Antibody Fv variants against putative RNase MJ0127

The target was putative RNase MJ0127 from Methanocaldococcus jannaschii.

Target (residues cited without a chain prefix): MPKKDVRAFLYDILENMKDIIDFTNDMTFDEFLKDKKTQKAVIRSLEVIGEAVKNLPEDFINKYPQVPWKGMARLRDKLIHHYFGINYEIIWDIVINKVPNDIKEIEEIIKDIEGEDENSI

Starting Fv (heavy chain, HC, and light chain, LC, each numbered sequentially): VH: EVQLVQSGAEVKKPGASVKVSCKASGYTITSVIMHWVRQAPGQGLEWIGGIVPAKDKQFYRRKFQGRVTMTADTSTSTVYMELSSLRSEDTAVYYCARMEVMNPEDEYWGQGTLVTVSS VL: DVQVTQSPSSLSASVGDRVTITCRSSESLAKNYFLDDLSWYLHKPGKAPQLLIYEADIRASGVPDRFSGSGSGTDFTLTISSLQPEDFATYYCQQDAEVPYTFGQGTKVEIK

Predicted starting complex, target first:
């Protein structure tokens, strides 16, 4: 897969992660539990993230094992198939304890890839 | 027909270093992650660390930090693990393993290299 | 660091027996988007370890269906439904949810 296609998927991942943060900004868990619109938006963003990860080449994923790629993809499969009756405590934990750090990791990867392209010019 | 072939057995004195090689065939080492695991006599398996050859990035278990160096030579499809300041406790069979993030069952192991540290 | 501890350390069994080995982690393995990243390995002297189960309950390709994994969070189980002669070996759980990856101390399954 060309580097340009990989970047498109990375930007999709990053955008959806940032959307999750925006949707839940200044929200408590109790507020999240009562807000079905936000719940559905967060779940959809997680599904899009996992779908984008599934489109990344394996050799690219293996270059950056510090990102929880496998977990992102497997969660999307659970959400799509409803195997995992939606436990919003678990969803909230991902929003609070995983997404902010994963944003930083994805941003670092994009910088790394774009720096390589500048050196190629 | 993925294969990992490790270098032969070694006998070392305490305080010396050992460098074990792991030559890959049937795939490109820049597409995978390579790990090292050992088993001392009468002991269980112990993960030492790993390397991402494409990025020349290593991650080591803390107890080996400062004594272990993992390197890759993509031109020969070979990874290396060097362990310094050897002690008798480092006597073990050392394995290399290929691992992938998304396909855990695509896991391949070398045949093992016995390193003996004689007191 | 995440530690994993197996029970029992050894057991004796006969061909045809049901064998259960447990693995407990010092903290939840679901850190990776609630993916229980626990693997089970079979190891025989003079051979490389063989992956049996990954992600707690997924059987690796070519592994007989008498092997099954279960559990989540901190408590995991490997079950061999009907022990065969080739199953006498040492079994290890390994967590690969968080670096450093760690193995349990092993469970030796011996012929009775």
């Amino acid at each position: 897969m060309p580097k340009k296609d990989v970047r498109a998927f990375l930007y999709d991942i990053l955008e959806n992660m940032k959307d999750i943060i925006d949707f839940t900004n200044d929200m408590t868990f109790d507020e999240f539990l009562k807000d079905k619109k936000t719940q559905k938006a967060v779940i959809r963003s997680l599904e899009v993230i996992g779908e984008a990860v599934k489109n990344l080449p394996e050799d690219f994923i293996n270059k950056y094992p510090q990102v929880p790629w496998k977990g992102m993809a497997r969660l999307r499969d659970k959400l799509i198939h409803h195997y995992f009756g939606i436990n919003y405590e678990i969803i909230w934990d991902i929003v609070i304890n995983k997404v902010p750090n994963d944003i930083k990791e994805i941003e670092e990867i994009i910088k790394d890839i774009e720096g390589e392209d500048e050196n190629s010019i | 027909e993925v294969q990992l072939v490790q270098s032969g057995a070694e006998v070392k004195k305490p305080g010396a270093s050992v460098k074990v090689s792991c030559k890959a065939s049937g795939y490109t080492i820049t597409s995978v992650i390579m790990h090292w695991v050992r088993q001392a006599p009468g002991q269980g398996l112990e993960w030492i660390g790993g390397i991402v050859p494409a990025k020349d990035k290593q991650f080591y278990r803390r107890k080996f930090q400062g004594r272990v160096t993992m390197t890759a030579d993509t031109s020969t499809s070979t990874v290396y693990m060097e362990l310094s300041s050897l002690r008798s406790e480092d006597t073990a069979v050392y394995y290399c393993a290929r691992m992938e993030v998304m396909n855990p069952e695509d896991e391949y192991w070398g045949q093992g290299t016995l390193v003996t540290v004689s007191s | 660091d995440v530690q994993v501890t197996q029970s029992p350390s050894s057991l004796s069994a006969s061909v045809g027996d049901r064998v259960t080995i447990t693995c407990r982690s010092s903290e939840s393995l679901a850190k990776n988007y609630f993916l229980d990243d626990l693997s089970w390995y079979l190891h025989k002297p003079g051979k490389a370890p063989q992956l049996l189960i990954y992600e707690a309950d997924i059987r690796a390709s070519g592994v007989p269906d008498r092997f099954s994994g279960s559990g989540s969070g901190t408590d995991f189980t490997l079950t061999i439904s009907s022990l065969q002669p080739e199953d006498f070996a040492t079994y290890y759980c390994q967590q690969d949810a968080e670096v450093p990856y760690t193995f349990g101390q092993g469970t030796k399954v011996e012929i009775k």

All structures and effects on binding were computed rather than measured.

(1) The first mutant, HC P104→W, replaced a CDR-H3 proline that grazed target residues K70 and R74. Its modelled complex appeared less stable than that of the starting design, which remained the incumbent. The tryptophan only brushed K70, while HC M102 lost its packing on I61 and its backbone hydrogen bond to R74. Exchanging rigid proline for a bulky ring probably disturbed the loop.

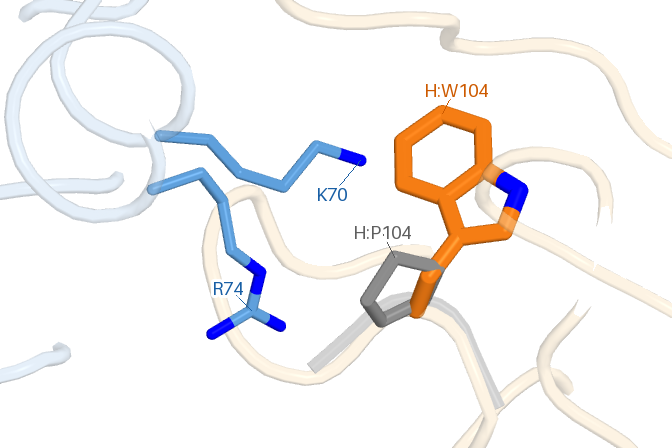
HC P104→W beside K70 and R74, with the old side chain gray, the new one orange and target residues blue. Here and below, any dashes link polar atoms that lie close in one sampled model; the description keeps to bonds found in a majority of the models.

(2) HC S31→K/V32→Y/I33→P changed CDR-H1, where the serine made a backbone hydrogen bond to N62, the valine skimmed N62, and the isoleucine packed against N62 and P65. Grafting these edits onto the incumbent improved its predicted grip, and all were carried forward. Proline preserved the packing, lysine and tyrosine made only light contact, and HC E100 and HC V101 gained contacts with N62. The benefit may have come indirectly, through better seating of CDR-H3.

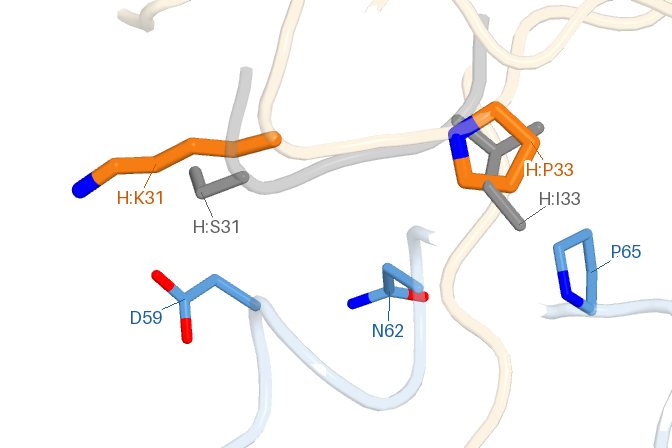
HC S31→K/I33→P with target residues D59, N62 and P65.

(3) The binder was altered by LC V99→Y, at a CDR-L3 position without lasting target contact. Its predicted grip stayed about the same, and the incumbent was retained. The tyrosine just reached P65 and Q66, apparently too lightly to matter.

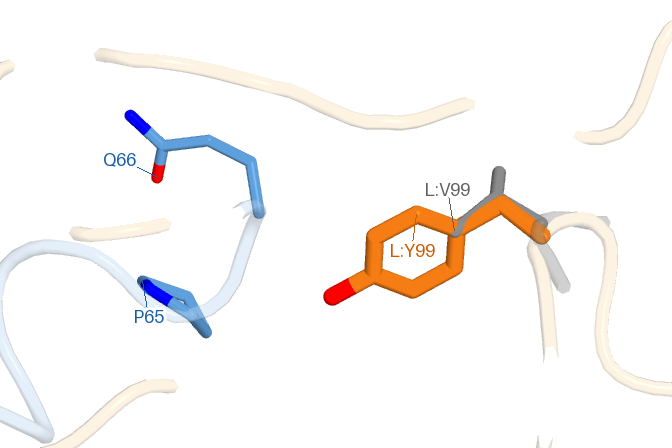
LC V99→Y with target residues P65 and Q66.

(4) HC P33→N/LC D37→Q/LC E55→D replaced the proline lying against N62 and P65, an aspartate salt-bridged to K70, and a glutamate bridged to both K70 and R74. With these edits, the modelled complex appeared far less stable than the incumbent's. The binder shifted: HC N33 hydrogen-bonded to E58, and CDR-H2 lost packing on K63 and P65. LC Q37 merely packed against K70, while LC D55 kept the R74 bridge but lay near acidic D77. Lost charge pairing with K70 plausibly contributed.

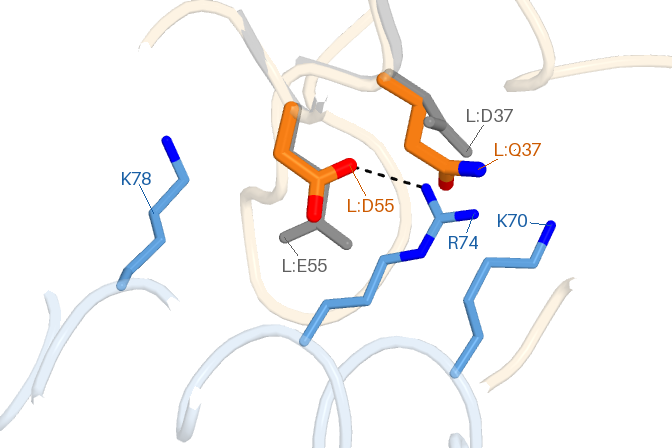
LC D37→Q/E55→D with target residues K70, R74 and K78, the earlier binder superposed on the new pose.

(5) HC K55→H/LC K31→D/LC N32→I replaced a CDR-H2 lysine that contacted K63 and Y64 and salt-bridged D112, along with CDR-L1 residues that lightly touched the surface around K98. Adding these edits greatly loosened the incumbent's predicted grip. Histidine still engaged K63 and Y64 but formed no salt bridge. LC D31 made a backbone hydrogen bond to K98 yet sat near D93. The missing bridge, repulsion between the acids, or both may have been responsible.

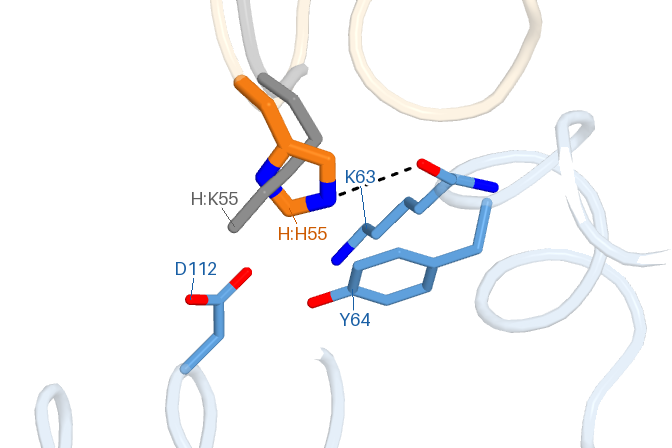
HC K55→H with target residues K63, Y64 and D112.

(6) The binder received HC D106→Y/LC L35→Y/LC E55→Y. The aspartate had lain near E58, the leucine against K70, G71 and R74, and the glutamate had paired with K70 and R74. The predicted grip became much weaker. HC Y106 found no stable contact, LC Y35 packed against and hydrogen-bonded to R74, and LC Y55 rested on K70. Neutral rings probably could not replace the salt bridges to this basic helix, although no edit was isolated.

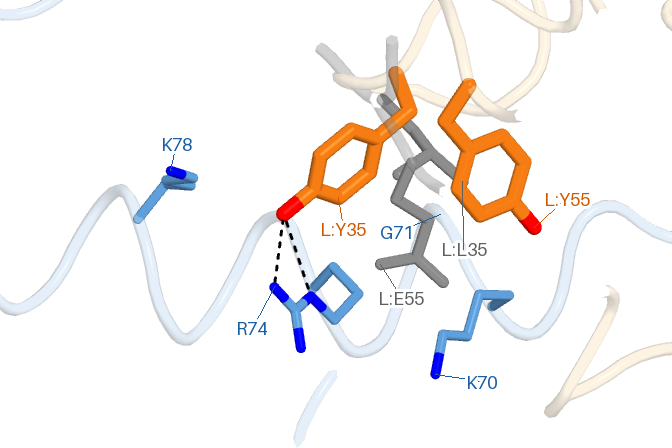
LC L35→Y/E55→Y with target residues K70, G71, R74 and K78.

(7) LC K31→P replaced a CDR-L1 lysine in glancing contact with D93, I94 and K98. Carrying this edit, the complex was predicted to be less stable than the incumbent's. Proline packed against D93, and no contacts were lost elsewhere, so the contacts offered no clear explanation. A positive charge near D93 may have been useful.

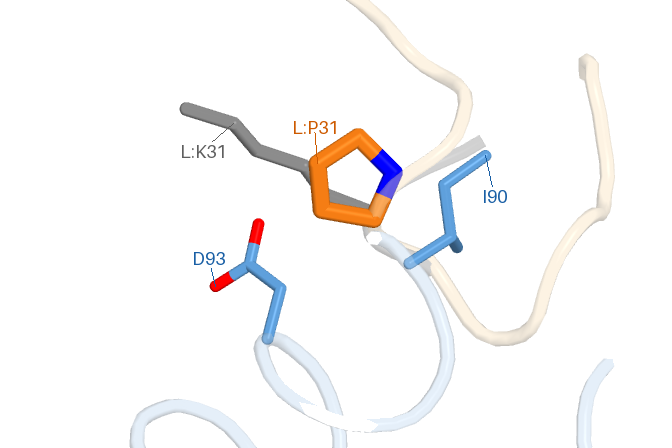
LC K31→P with target residues I90 and D93.

(8) HC K31→S/E100→N replaced a lysine that grazed N62 and a CDR-H3 glutamate that hydrogen-bonded to N62 while lying against E58. Grafting the pair onto the incumbent slightly improved its predicted grip, and this mutant became the incumbent. The restored serine made little contact, whereas asparagine hydrogen-bonded to both E58 and N62. A neutral amide likely relieved repulsion from E58, though the edits were not separated.

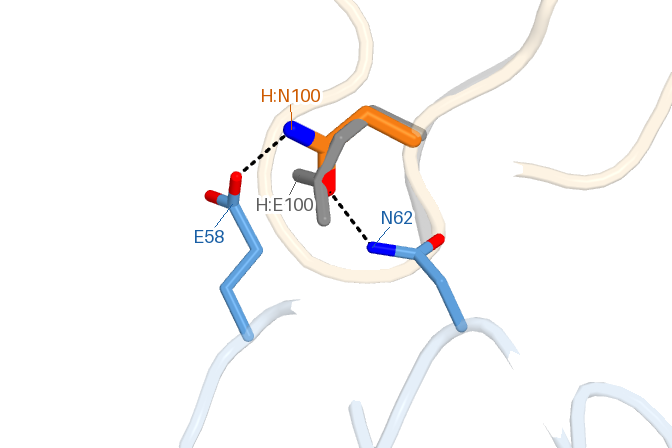
HC E100→N with target residues E58 and N62.

(9) The binder was altered by LC E55→Q alone, at the CDR-L2 glutamate bridging K70 and R74. Its predicted grip loosened, and the edit was dropped. Glutamine only brushed those residues. Because it is nearly the same size as glutamate, the result pointed to negative charge as the important property here.

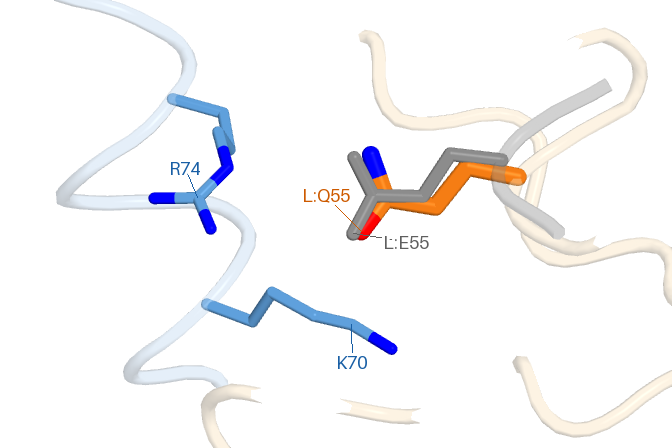
LC E55→Q with target residues K70 and R74.

(10) LC F34→G removed a CDR-L1 ring that packed against K78 and I90. The modelled complex appeared slightly more stable than the incumbent's, and the edit was kept. Glycine made only faint contact with K78, I90 and I94, but LC N32 gained packing on P68 and LC Y33 on L46. A smaller, more flexible residue may have let these neighbours settle closer.

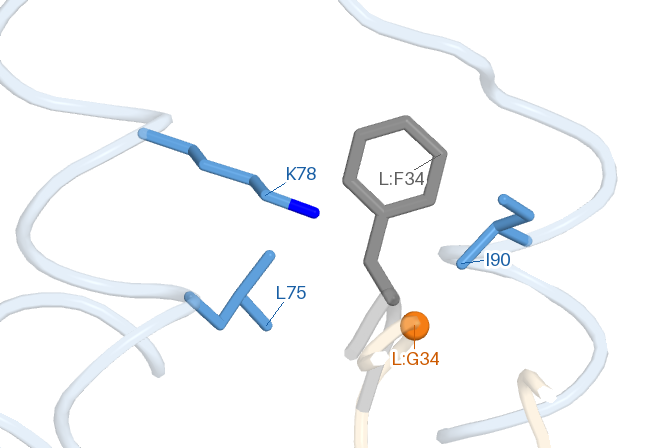
LC F34→G with target residues L75, K78 and I90.

(11) HC K55→R/HC N103→K/LC D57→S changed the lysine that contacted K63 and Y64 and bridged D112 and E116, plus two residues without persistent contacts. Introducing these edits left the predicted grip essentially unchanged, and the incumbent stood. Arginine kept the packing and the D112 bridge but not the E116 bridge. HC K103 paired with E58, and LC S57 remained free of the target. Gains and losses may have cancelled.

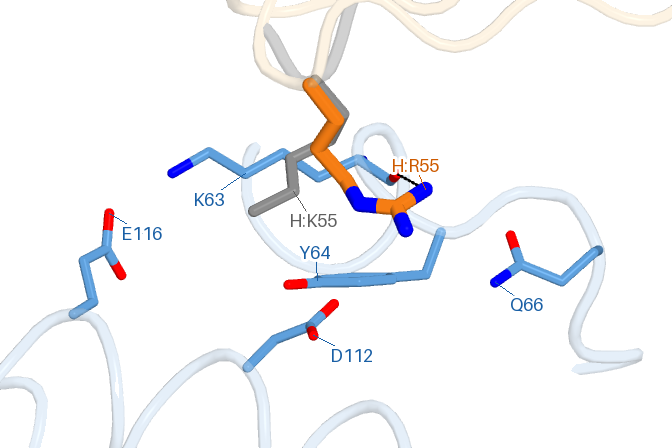
HC K55→R with target residues K63, Y64, Q66, D112 and E116.

(12) The binder was modified by HC S31→K/K55→R, at the serine skimming D59 and N62 and the lysine bridging D112 and E116. Its predicted grip remained much as it was, so neither edit was adopted. The new lysine packed against D59, and arginine again paired with D112. Either basic side chain therefore seemed acceptable at HC 55.

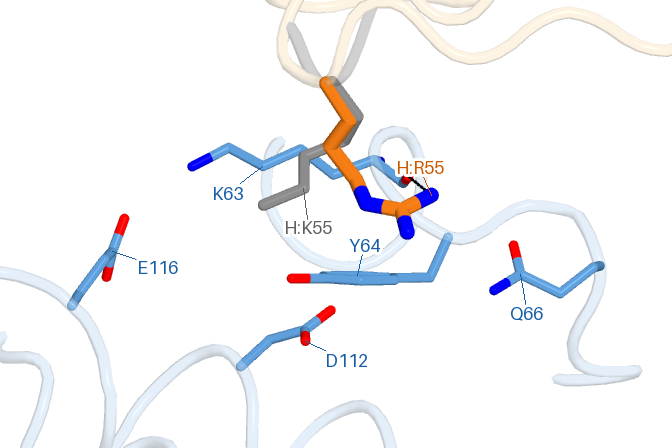
HC K55→R among target residues K63, Y64, Q66, D112 and E116.

(13) LC N32→Y/G34→Y/E55→W replaced the asparagine contacting P68 and K98, the glycine near K78, I90 and I94, and the glutamate paired with K70 and R74. The resulting complex was predicted to be far less stable than the incumbent's. The binder could not be placed reliably, so no new contacts could be assigned. Loss of the acid and crowding by large rings were possible causes.

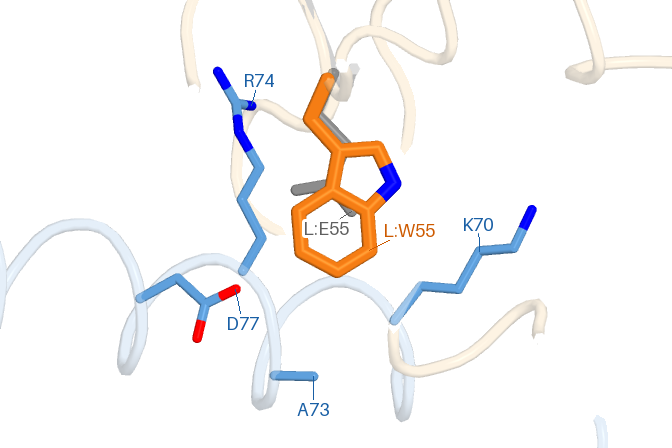
LC E55→W with target residues K70, A73, R74 and D77, the earlier binder superposed on the new pose.

(14) HC N100→K/LC E55→Y replaced the asparagine hydrogen-bonded to E58 and N62 and the glutamate bridging K70 and R74. Grafting both onto the incumbent sharply weakened its predicted grip. Lysine lost those hydrogen bonds and lay near K70, tyrosine only packed against K70, and HC V101 lost contacts with I61 and N62. Removing an acid while adding a base near K70 probably turned attraction into repulsion.

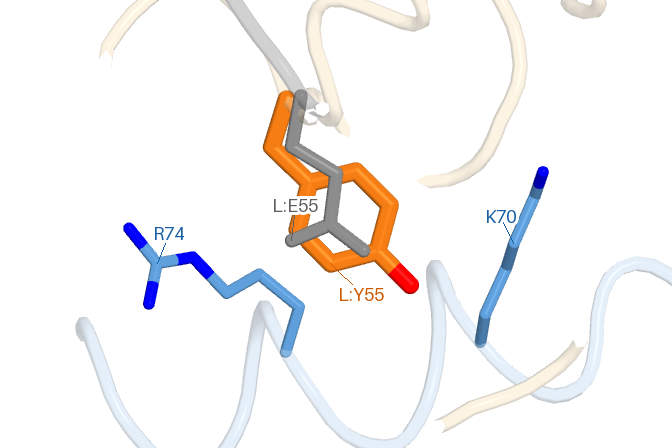
LC E55→Y with target residues K70 and R74.

(15) The binder was altered by HC N100→E/LC D96→E/LC Y101→W, at the asparagine bonded to E58 and N62 and two CDR-L3 residues lacking consistent contacts. Its predicted grip loosened, and the incumbent was retained. HC E100 bonded to N62 but brought negative charge back beside E58, and HC Y32 lost its contacts with both. LC E96 grazed K70, and LC W101 did not engage the target. The result fitted repulsion from E58, although the LC edits may have contributed.

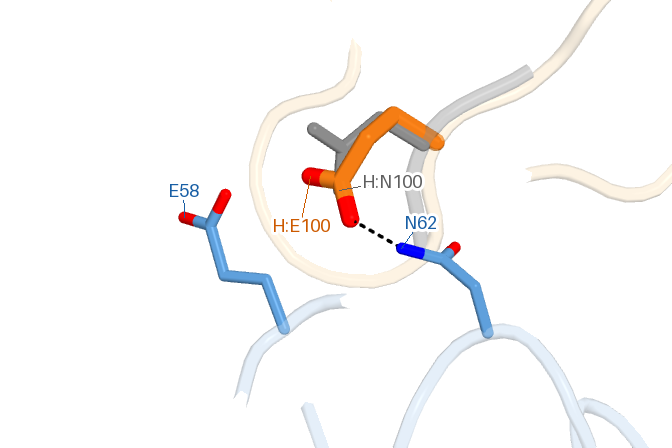
HC N100→E with target residues E58 and N62.

The best design overall was mutant 10, which differed from the start by HC V32→Y/HC I33→P/HC E100→N/LC F34→G. It was predicted to bind far better than the start, with a confidently modelled interface.

Final Fv: VH: EVQLVQSGAEVKKPGASVKVSCKASGYTITSYPMHWVRQAPGQGLEWIGGIVPAKDKQFYRRKFQGRVTMTADTSTSTVYMELSSLRSEDTAVYYCARMNVMNPEDEYWGQGTLVTVSS VL: DVQVTQSPSSLSASVGDRVTITCRSSESLAKNYGLDDLSWYLHKPGKAPQLLIYEADIRASGVPDRFSGSGSGTDFTLTISSLQPEDFATYYCQQDAEVPYTFGQGTKVEIK

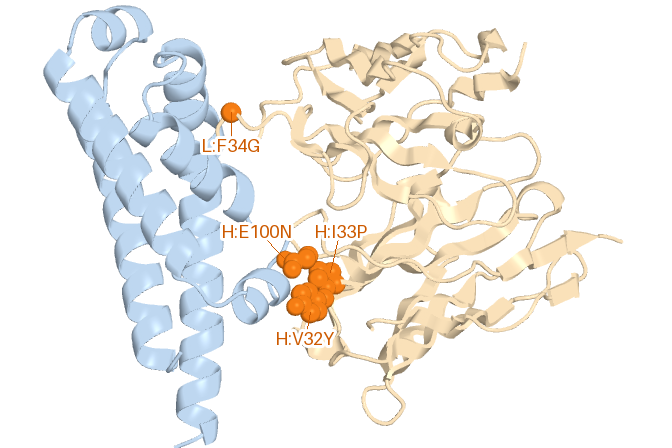
The whole final complex, with the target pale blue, the binder pale orange and side chains that differ from the start as orange spheres.

The predictions favored a binder matched to the target's local charges. Basic K70 and R74 called for glutamate at LC 55, the best-supported preference, accompanied by aspartate at LC 37 and leucine at LC 35. Acidic D112 was suited by lysine or arginine at HC 55. Around E58 and N62, the favored combination was neutral, hydrogen-bonding asparagine at HC 100 with tyrosine and proline at HC 32 and HC 33, though each was tested only alongside other edits.

Much of the packing came from unedited residues: HC V101 and HC M102 around I61, HC V52 and HC A54 against K63, and LC Y33 among L46, M72, L75 and I94. Nearby, proline was preferred over tryptophan at HC 104, and glycine slightly over phenylalanine at LC 34. The predictions argued against neutralizing LC 55, placing either charge at HC 100, exchanging LC K31 for proline, or adding several bulky aromatics at once.